Improving a three-helix-site minibinder against an ABC transporter ATPase, one substitution round at a time

Target, an ABC transporter ATPase (possibly one domain of it): MIDYKELIPADFAPDSRVWVYQSSRLFMMSEALHVEDLLNNFAANWQSHGAPVKGYGNLFYGQFIILMADERATGVSGCSTDSSVRLIKQIEQLFKVNMFDRQMLSFLVKDKVQMLPLSQLQYAVNNNFISPDTLYFNNLVQTKEELENKWLIPVKDSWLAKRVTMSL
Starting binder, a 77-residue minibinder: MSEEEEAAEAAEIAELIEKAEEMWEKIQPGQYNFDESDEEEEEYRRLVREFNVLWRKLIRLRREQRERERERERRRR

Here is the predicted structure of the unmutated complex.
């Protein structure tokens, strides 16, 4: 799944809020279909103070859950954010995955999502498993515009460039 | 929306799911050795592109089906 931008809804504002969650493993196909169904139903019924939120949810690369809210009509509240977190925790329980591991980095290597812990990043760079041009999933993006332009970017263009000494 | 059209849609979705499951097994990480040859790596990329086309169609059809069901429920109320 190389062209993630085709899954991003065109009719959301560029400053639409985005939440990226990364699964600890690739979902099996039956699980991916179940997750997609849950996300679609959640987005269709998402509310803030009784008003519908213009929401979107989808599964990317079989491993990333991305939620989006266009706040032009209805802003997202603490209650509506809490409901989205409850959905992610429900998915964790159903499929026995961790969606909240902030120490785990993801890269696109030869069209595969490859994960490694942050603690091993320098070793991976030193051994040429990861290079400055390797594509990295920057899950810190917060808007639709950032998702489109800064989610899957070279290591050298990401915050990781400041955390590693490039080998030679 | 007729019962025949809904049945045809459901059958198409079921067939796409079956094909997607077969392709998913072929494109799983670690099922292809990317260190082998350029032809083998190119074949893997081709399979991934084919799967992505199929997946986008499958998700579109499922979402259209669910939206029609939600609209029908709204009209019954």
């Amino acid at each position: 799944m190389i062209d993630y931008k085709e899954l991003i809804p065109a009719d959301f504002a560029p400053d639409s809020r985005v939440w990226v969650y990364q699964s600890s493993r690739l979902f099996m196909m039956s699980e991916a279909l179940h997750v997609e169904d849950l996300l679609n139903n959640f987005a269709a019924n998402w509310q803030s103070h009784g008003a519908p939120v213009k929401g979107y949810g989808n599964l990317f690369y079989g491993q990333f859950i991305i939620l989006m809210a266009d706040e032009r009509a209805t802003g997202v509240s603490g209650c509506s954010t809490d409901s989205s977190v409850r959905l992610i925790k429900q998915i964790e329980q159903l499929f026995k995955v961790n969606m909240f591991d902030r120490q785990m980095l993801s890269f696109l290597v030869k069209d595969k999502v490859q994960m490694l812990p942050l603690s091993q990043l320098q070793y991976a760079v030193n051994n040429n498993f990861i290079s400055p041009d390797t594509l990295y999933f920057n899950n810190l993006v917060q808007t639709k515009e950032e998702l489109e332009n800064k989610w899957l970017i070279p290591v050298k263009d990401s915050w990781l460039a400041k955390r590693v000494t490039m080998s030679l | 929306m007729s019962e025949e059209e809904e049945a045809a849609e459901a059958a198409e979705i079921a067939e796409l799911i079956e094909k997607a499951e077969e392709m998913w097994e072929k494109i799983q990480p670690g099922q292809y050795n990317f260190d082998e040859s350029d032809e083998e790596e190119e074949e893997y990329r081709r399979l991934v592109r084919e799967f992505n086309v199929l997946w986008r169609k499958l998700i579109r059809l499922r979402r259209e089906q669910r939206e029609r069901e939600r609209e029908r429920e709204r009209r019954r109320r």

The binder uses two helices joined by a loop. On the target, the site combines three kinds of surface. Helical residues L7, M29, A32 and L33, with L26 in a nearby loop, offer a greasy patch. Acidic residues E6, E36, D37 and D111 surround it. K110 and K112 add positive charge along one edge. In the starting model, the binder's W24 and W55 cover the greasy patch, its F34 and Y44 lie against the lysine edge, and a series of arginines on helix 2 faces the acids.

Every verdict on binding here comes from a computed estimate of the interface, and the structures are computed too; nothing has been measured. Each round changes the parent sequence, meaning the best design so far, and a variant replaces the parent only if it is predicted to bind better.

Round 1. The substitution is R63→Q, on helix 2. In the parent sequence, R63 forms a salt bridge with the target's E36, packs against N40 and hydrogen-bonds to the backbone of G57. The R63→Q variant binds the target worse, probably, so the parent sequence stays. The model of the variant is too uncertain to name new contacts. A likely reason is charge: glutamine is polar but neutral, so it cannot keep the salt bridge with E36.

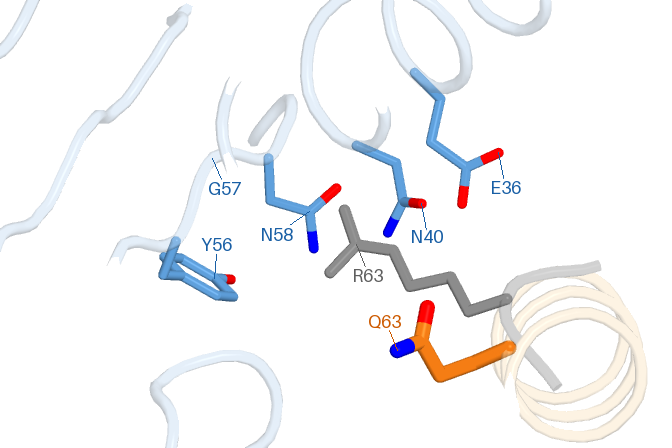
R63→Q on the binder, with the old side chain in gray, the new one in orange and the target's E36, N40, Y56, G57 and N58 in blue. Dashes in these pictures mark polar contacts in a single prediction; the text counts only contacts that most of the models share.

Round 2. The substitution is I59→N, also on helix 2, where I59 packs against the target's E36. The I59→N change seems to hurt, by prediction, and the parent sequence is kept. Again the modelled complex is not clear enough to say what N59 touches. Asparagine is smaller in greasy surface and more polar than isoleucine, which probably costs some packing here.

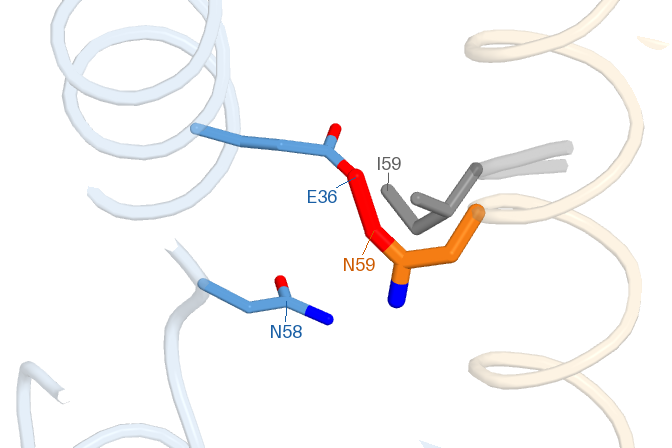
I59→N on the binder, shown with the target's E36 and N58.

Round 3. Two substitutions come together: W24→Y on helix 1 and F34→L in the loop. W24 packs on the target's L26 and M29, while F34 packs on K110 and K112. Predicted consequence of W24→Y + F34→L: strengthened binding. This pair becomes the new parent sequence. Y24 now packs on M28 and M29, and its side chain hydrogen-bonds to the backbone of F27; L34 only grazes F129. Tyrosine's added polar group may be what helps, since it stays aromatic while gaining a hydrogen bond, but the pair was tested together and the credit cannot be divided.

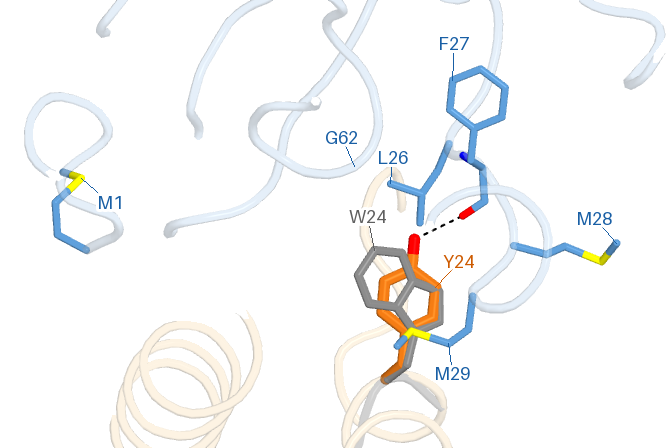
W24→Y on the binder, shown with the target's M1, L26, F27, M28, M29 and G62.

Round 4. Four substitutions are combined: E21→V + Y24→R + Q31→A on helix 1, and N33→D in the loop. E21 packs on the target's M29, Y24 has the contacts just described, and Q31 and N33 each lightly brush K112. Variant E21→V + Y24→R + Q31→A + N33→D, scored against the target: a large loss in predicted affinity. The parent sequence stands. No reliable contacts can be read from the new model. One plausible cost is Y24→R, which puts a charged chain where an aromatic ring met methionines, though any of the four could contribute.

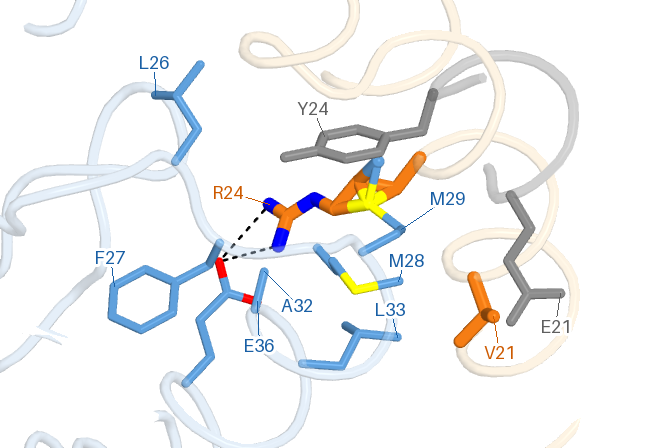
E21→V and Y24→R on the binder, shown with the target's L26, F27, M28, M29, A32, L33 and E36.

Round 5. The substitutions are Y32→R on helix 1 and R66→A on helix 2. Y32 has only slight contact with the target's Q114. R66 makes salt bridges with E36 and D37, packs on D37 and N40, and hydrogen-bonds to N40. The Y32→R + R66→A variant binds the target about equally, probably, and is not carried forward. R32 packs on K112 despite their like charges and hydrogen-bonds to the backbone of K110, while A66 hardly reaches N40. Nearby, R62 loses its salt bridge with E36, and R63 and R70 lose hydrogen bonds to N58 and N40. The new contacts at position 32 may offset those losses, but the pair does not show this separately.

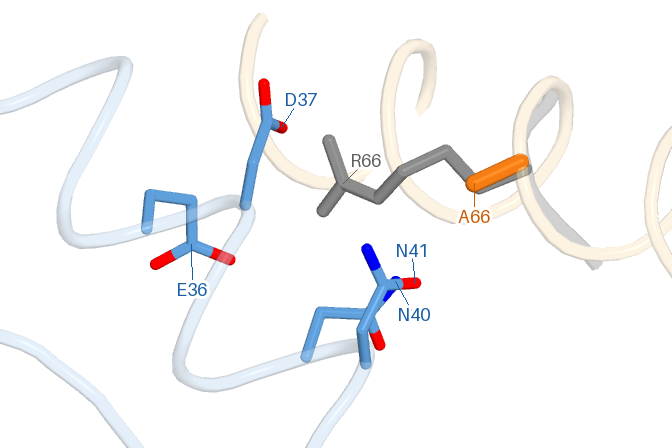
R66→A on the binder, shown with the target's E36, D37, N40 and N41.

Round 6. Four substitutions arrive at once: A20→Q + E21→L + Y32→F on helix 1, and Y44→M on helix 2. A20 and E21 both pack on the target's M29, Y32 lightly meets Q114, and Y44 packs on K112. The A20→Q + E21→L + Y32→F + Y44→M change seems to hurt badly, by prediction, so the parent sequence remains. The model gives no dependable new contacts. Y44→M may matter, since it removes an aromatic ring beside a lysine, but the combination hides which substitution is responsible.

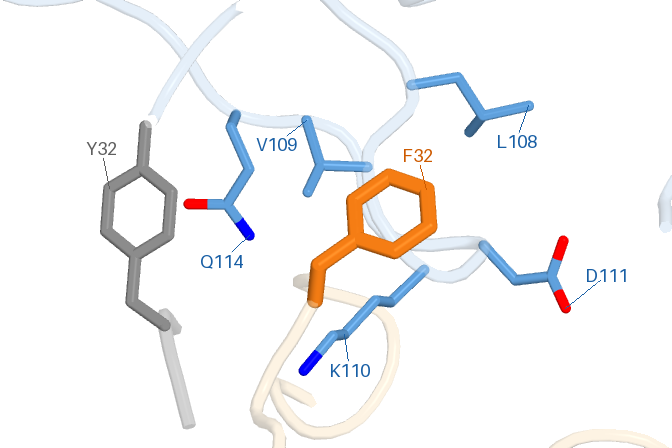
Y32→F laid onto the earlier design's pose, shown with the target's L108, V109, K110, D111 and Q114.

Round 7. The substitutions are Y24→W on helix 1 and N52→S + R62→K + E64→G on helix 2. Y24 packs on the target's M28 and M29 and hydrogen-bonds to the backbone of F27. N52 packs on I2. R62 packs on L33, bonds to its backbone and forms a salt bridge with E36. E64 has no lasting contact. Predicted consequence of Y24→W + N52→S + R62→K + E64→G: weakened binding. The parent sequence is retained. W24 packs on L26 and M29 but loses the hydrogen bond to F27, S52 still packs on I2, and K62 scarcely meets L33 or E36. The weaker hold at position 62 is a likely contributor: lysine keeps the charge, but not the contacts.

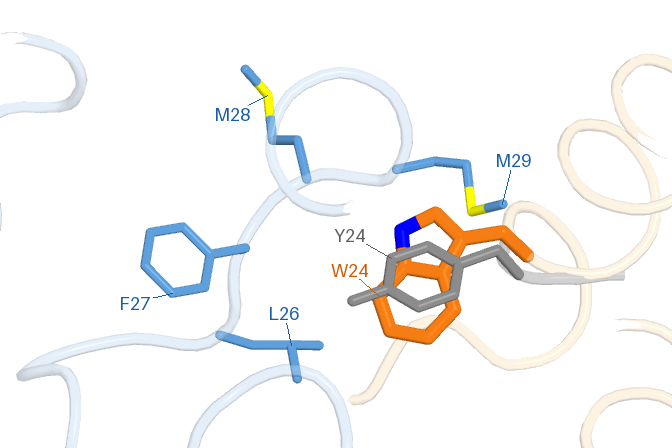
Y24→W on the binder, shown with the target's L26, F27, M28 and M29.

Round 8. The single substitution is N52→F, at a helix 2 position where asparagine packs on the target's I2. Variant N52→F, scored against the target: a large gain in predicted affinity. It becomes the parent sequence. The binder's modelled pose shifts, and F52 packs on M1, L26 and Y61. E21 now packs on M28 and hydrogen-bonds to the backbones of M29 and S30, while Y24 gives up its bond to F27 and its packing on M29, and the binder's P29 leaves L26. The probable reason is that a large aromatic side chain suits this greasy surroundings better than a small polar one.

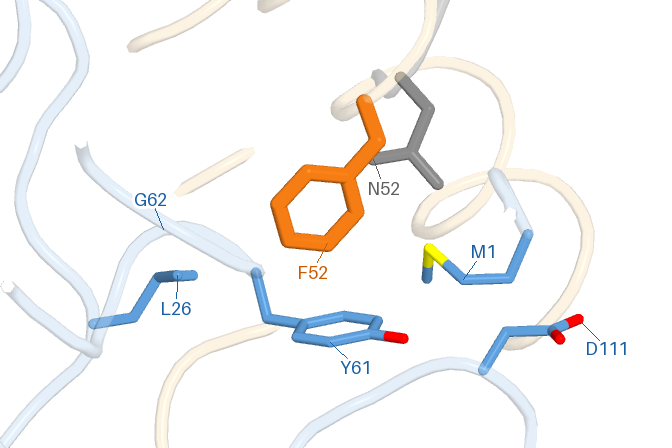
N52→F with the old binder laid onto the new pose, shown with the target's M1, L26, Y61, G62 and D111.

Round 9. Four substitutions are tried: the binder's E36→H in the loop, and V48→F + F51→M + L58→M on helix 2. The binder's E36 has no lasting contact. V48 packs on the target's D111 and K112, F51 on L26 and M29, and L58 on M29. The E36→H + V48→F + F51→M + L58→M variant binds the target worse, probably, and the parent sequence is unchanged. H36 grazes K112, F48 keeps only K112, M51 barely meets M29, and M58 packs on M29 and L33. The binder's Q31 gains hydrogen bonds to Q63, V113 and Q114, yet E21 loses its contacts with M29. Swapping the F51 ring for a flexible methionine may loosen the greasy patch, though the other changes cloud this.

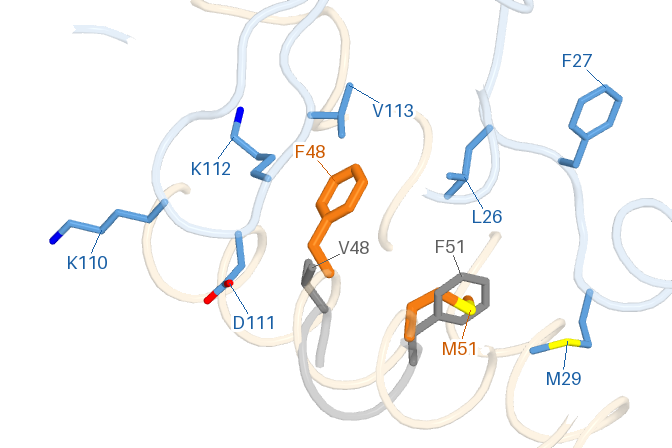
V48→F and F51→M on the binder, shown with the target's L26, F27, M29, K110, D111, K112 and V113.

Round 10. The substitution is E41→D, on helix 2, where E41 packs on the target's K110. The E41→D change seems to do nothing to predicted binding, and the parent sequence is kept. D41 has no lasting contact with the target. Aspartate has the same charge on a shorter side chain, which may explain the lost contact; that contact apparently carries little weight.

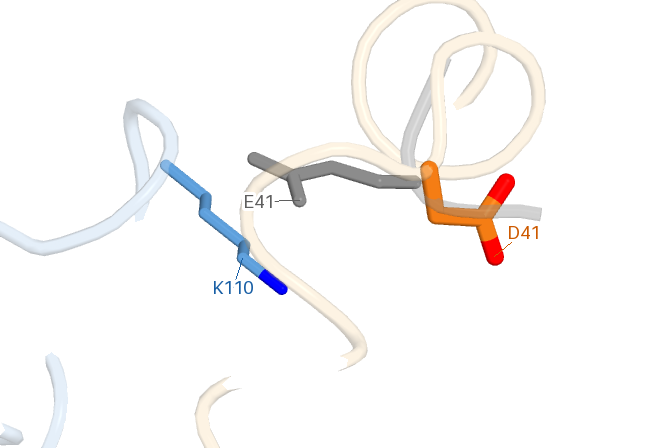
E41→D on the binder, shown with the target's K110.

Round 11. The substitutions are Q31→A on helix 1, the binder's E36→A in the loop, and Y44→W + V53→P on helix 2. Only Y44 has any target contact in the parent sequence, a light one with K112. Predicted consequence of Q31→A + E36→A + Y44→W + V53→P: strengthened binding. The combination becomes the parent sequence. The pose shifts again. W44 packs on M1, D111 and K112, and the backbones of A31 and N33 hydrogen-bond to Q114 and K112. Y24 regains its bond to the backbone of F27 and its packing on M29, while E21 drops its contacts with M28 and S30. The larger ring at position 44 is a reasonable partial explanation, but nothing isolates it. A proline within a helix usually carries a structural risk, and this round cannot say whether P53 helps or is merely tolerated.

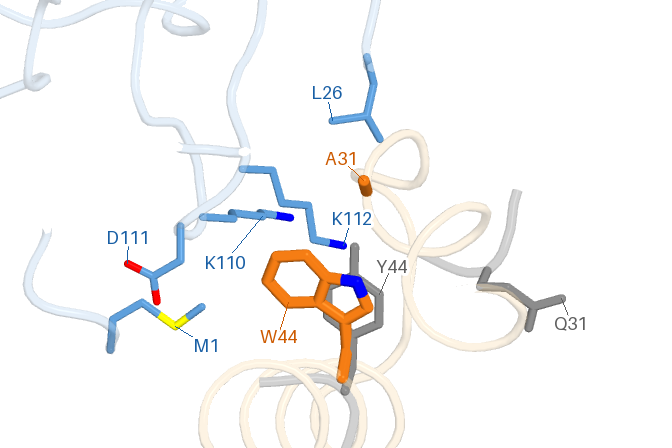
Q31→A and Y44→W with the old binder laid onto the new pose, shown with the target's M1, L26, K110, D111 and K112.

Round 12. Four helix 2 substitutions are joined: W44→Q + R45→W + R63→S + R66→Y. W44 packs on the target's M1, D111 and K112. R45 packs on M1 and D111, forms a salt bridge with D111 and bonds to the backbone of K110. R63 and R66 both form salt bridges with E36, and R66 also with D37. Variant W44→Q + R45→W + R63→S + R66→Y, scored against the target: a large loss in predicted affinity. The parent sequence holds. Q44 merely grazes K112, W45 packs on K110 and D111, S63 has no lasting contact, and Y66 packs on N40 alone. The pose moves, and Y24 loses its bond to F27. Removing three positive charges that face acids is a likely cause, alongside the loss of W44.

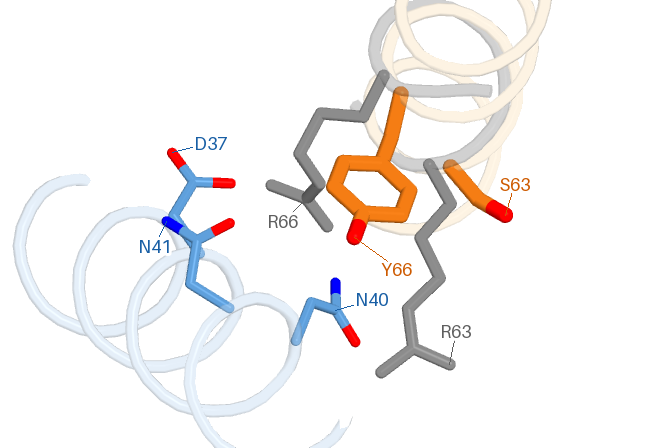
R63→S and R66→Y with the old binder laid onto the new pose, shown with the target's D37, N40 and N41.

Round 13. The substitutions are A20→M + E21→R on helix 1, L34→Q in the loop and R70→P on helix 2. A20 and E21 pack on the target's M29. L34 packs on V109, K110, Q114 and F129, and its backbone bonds to K110. R70 hydrogen-bonds to N40 and N41 and packs on A44. The A20→M + E21→R + L34→Q + R70→P variant binds the target worse, probably, so the parent sequence stays. M20 still packs on M29, R21 hardly touches it, Q34 keeps only a hydrogen bond to Q114, and P70 has no lasting contact. W55 also leaves M29 and L33. Lost greasy packing at L34 and lost polar contacts at R70 are both plausible reasons, not separable here.

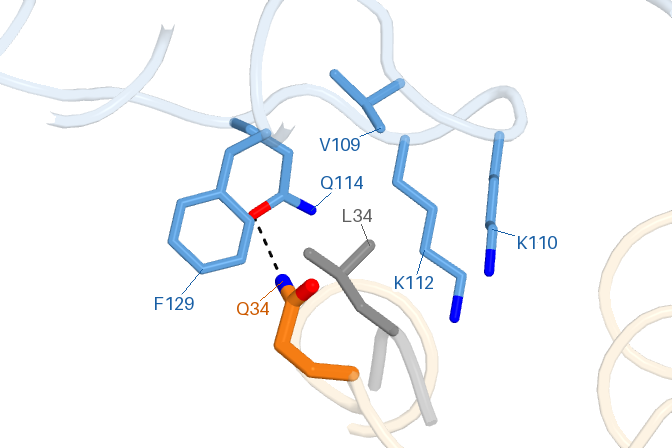
L34→Q on the binder, shown with the target's V109, K110, K112, Q114 and F129.

Round 14. The substitution is E21→Q, on helix 1, where E21 packs on the target's M29. The E21→Q change seems to hurt, by prediction, and the parent sequence is retained. Q21 still packs on M29, and Y32 gains a hydrogen bond to the backbone of L26. Farther away, however, W44, R45 and V48 all lose their packing on M1. Those losses fit the weaker prediction, but the contacts do not explain why a change at position 21 would cause them.

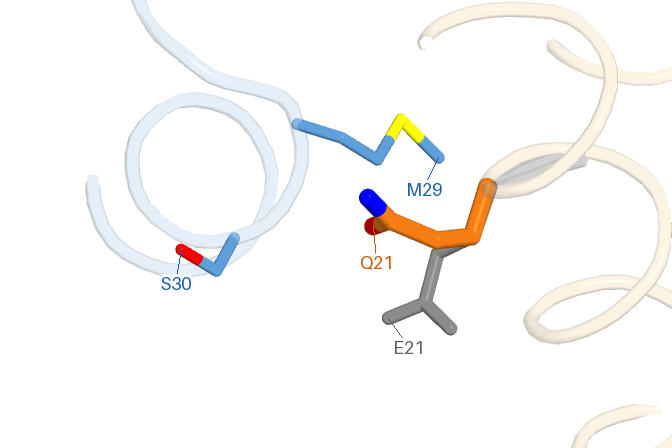
E21→Q on the binder, shown with the target's M29 and S30.

Round 15. The substitution is R76→A, near the end of helix 2, where R76 has no lasting contact with the target. Predicted consequence of R76→A: preserved binding. The variant is not carried forward. A76 has no lasting contact either, so the likely reason is simply that this position lies outside the interface.

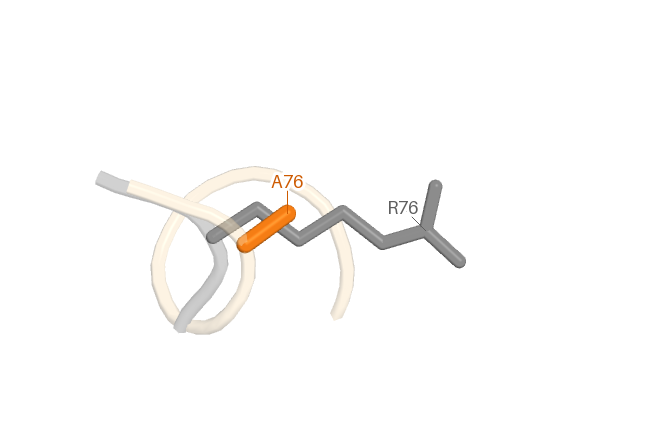
R76→A on the binder, where no target residue is close enough to be drawn.

Round 16. The substitution is N33→D, in the loop, where the backbone of N33 hydrogen-bonds to the target's K112. Variant N33→D, scored against the target: a large loss in predicted affinity. The parent sequence stands. D33 keeps the same backbone bond. Y32 gains packing on Q114, E41 on K110 and V48 on I2, while L34 loses K110, and W44 and R45 lose M1. The contacts do not account for so large a drop, especially as a negative charge near a lysine would ordinarily look favorable.

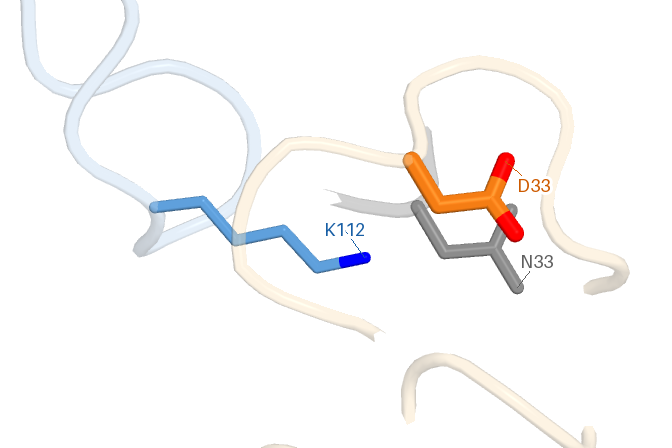
N33→D on the binder, shown with the target's K112.

Round 17. The substitutions are W55→K + R62→I, both on helix 2. W55 packs on the target's M29, A32 and L33. R62 packs on L33, bonds to its backbone and forms a salt bridge with E36. The W55→K + R62→I variant binds the target much worse, probably, and the parent sequence is unchanged. The new model is too uncertain to assign contacts. The pair likely suffers from a mismatch of character: a charged lysine replaces a ring on greasy residues, and a neutral isoleucine replaces the partner of an acid.

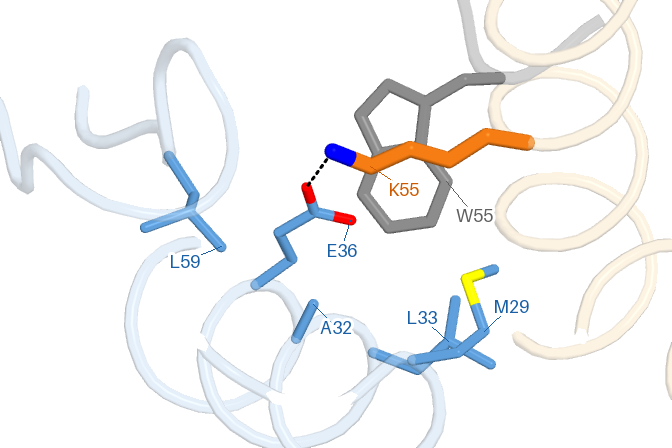
W55→K on the binder, shown with the target's M29, A32, L33, E36 and L59.

The best design overall is the parent sequence set in round 11. It carries W24→Y, Q31→A, F34→L, E36→A, Y44→W, N52→F and V53→P, and is predicted to bind far better than the starting design.

Final binder: MSEEEEAAEAAEIAELIEKAEEMYEKIQPGAYNLDASDEEEEEWRRLVREFFPLWRKLIRLRREQRERERERERRRR

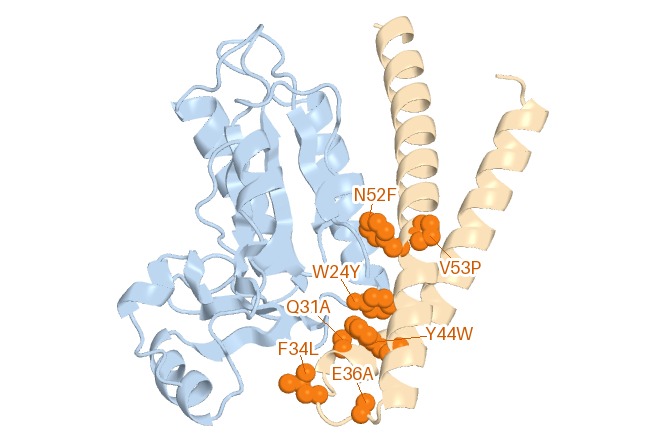
The whole final complex, with the target in pale blue, the binder in pale orange and the side chains that differ from the start as orange spheres.

What does this target want from a binder? The predictions favor large greasy or aromatic side chains over the patch formed by L26, M29, A32 and L33 and the neighboring M1, I2 and L7. Position 52 gives the clearest lesson, because phenylalanine alone brings a large predicted gain; in the final model it packs on I2, D3, E6 and L7. W55 and F51 belong to the same surface, though their replacements were tested only in combinations. I59 has direct support, since asparagine alone is predicted to weaken binding. At position 24, tyrosine appears in the improved designs, while arginine and a return to tryptophan appear only in weaker combinations.

Facing E6, E36, D37 and D111, the predictions favor arginine. R63 has the firmest support: losing its charge is costly on its own. R62 and R45 look similar, but only from mixed rounds. R66 is less certain, because alanine there, paired with Y32→R, leaves predicted binding about level.

Along the lysine edge, tryptophan at position 44 and leucine at position 34 look suitable, again with shared credit. N33 and E21 are best left alone: a single change at either is predicted to hurt, even though the local contacts largely survive. E41 and R76 look more permissive, at least to the one substitution tried at each. Above all, the predictions advise against polar replacements on the greasy patch and neutral ones opposite the acids.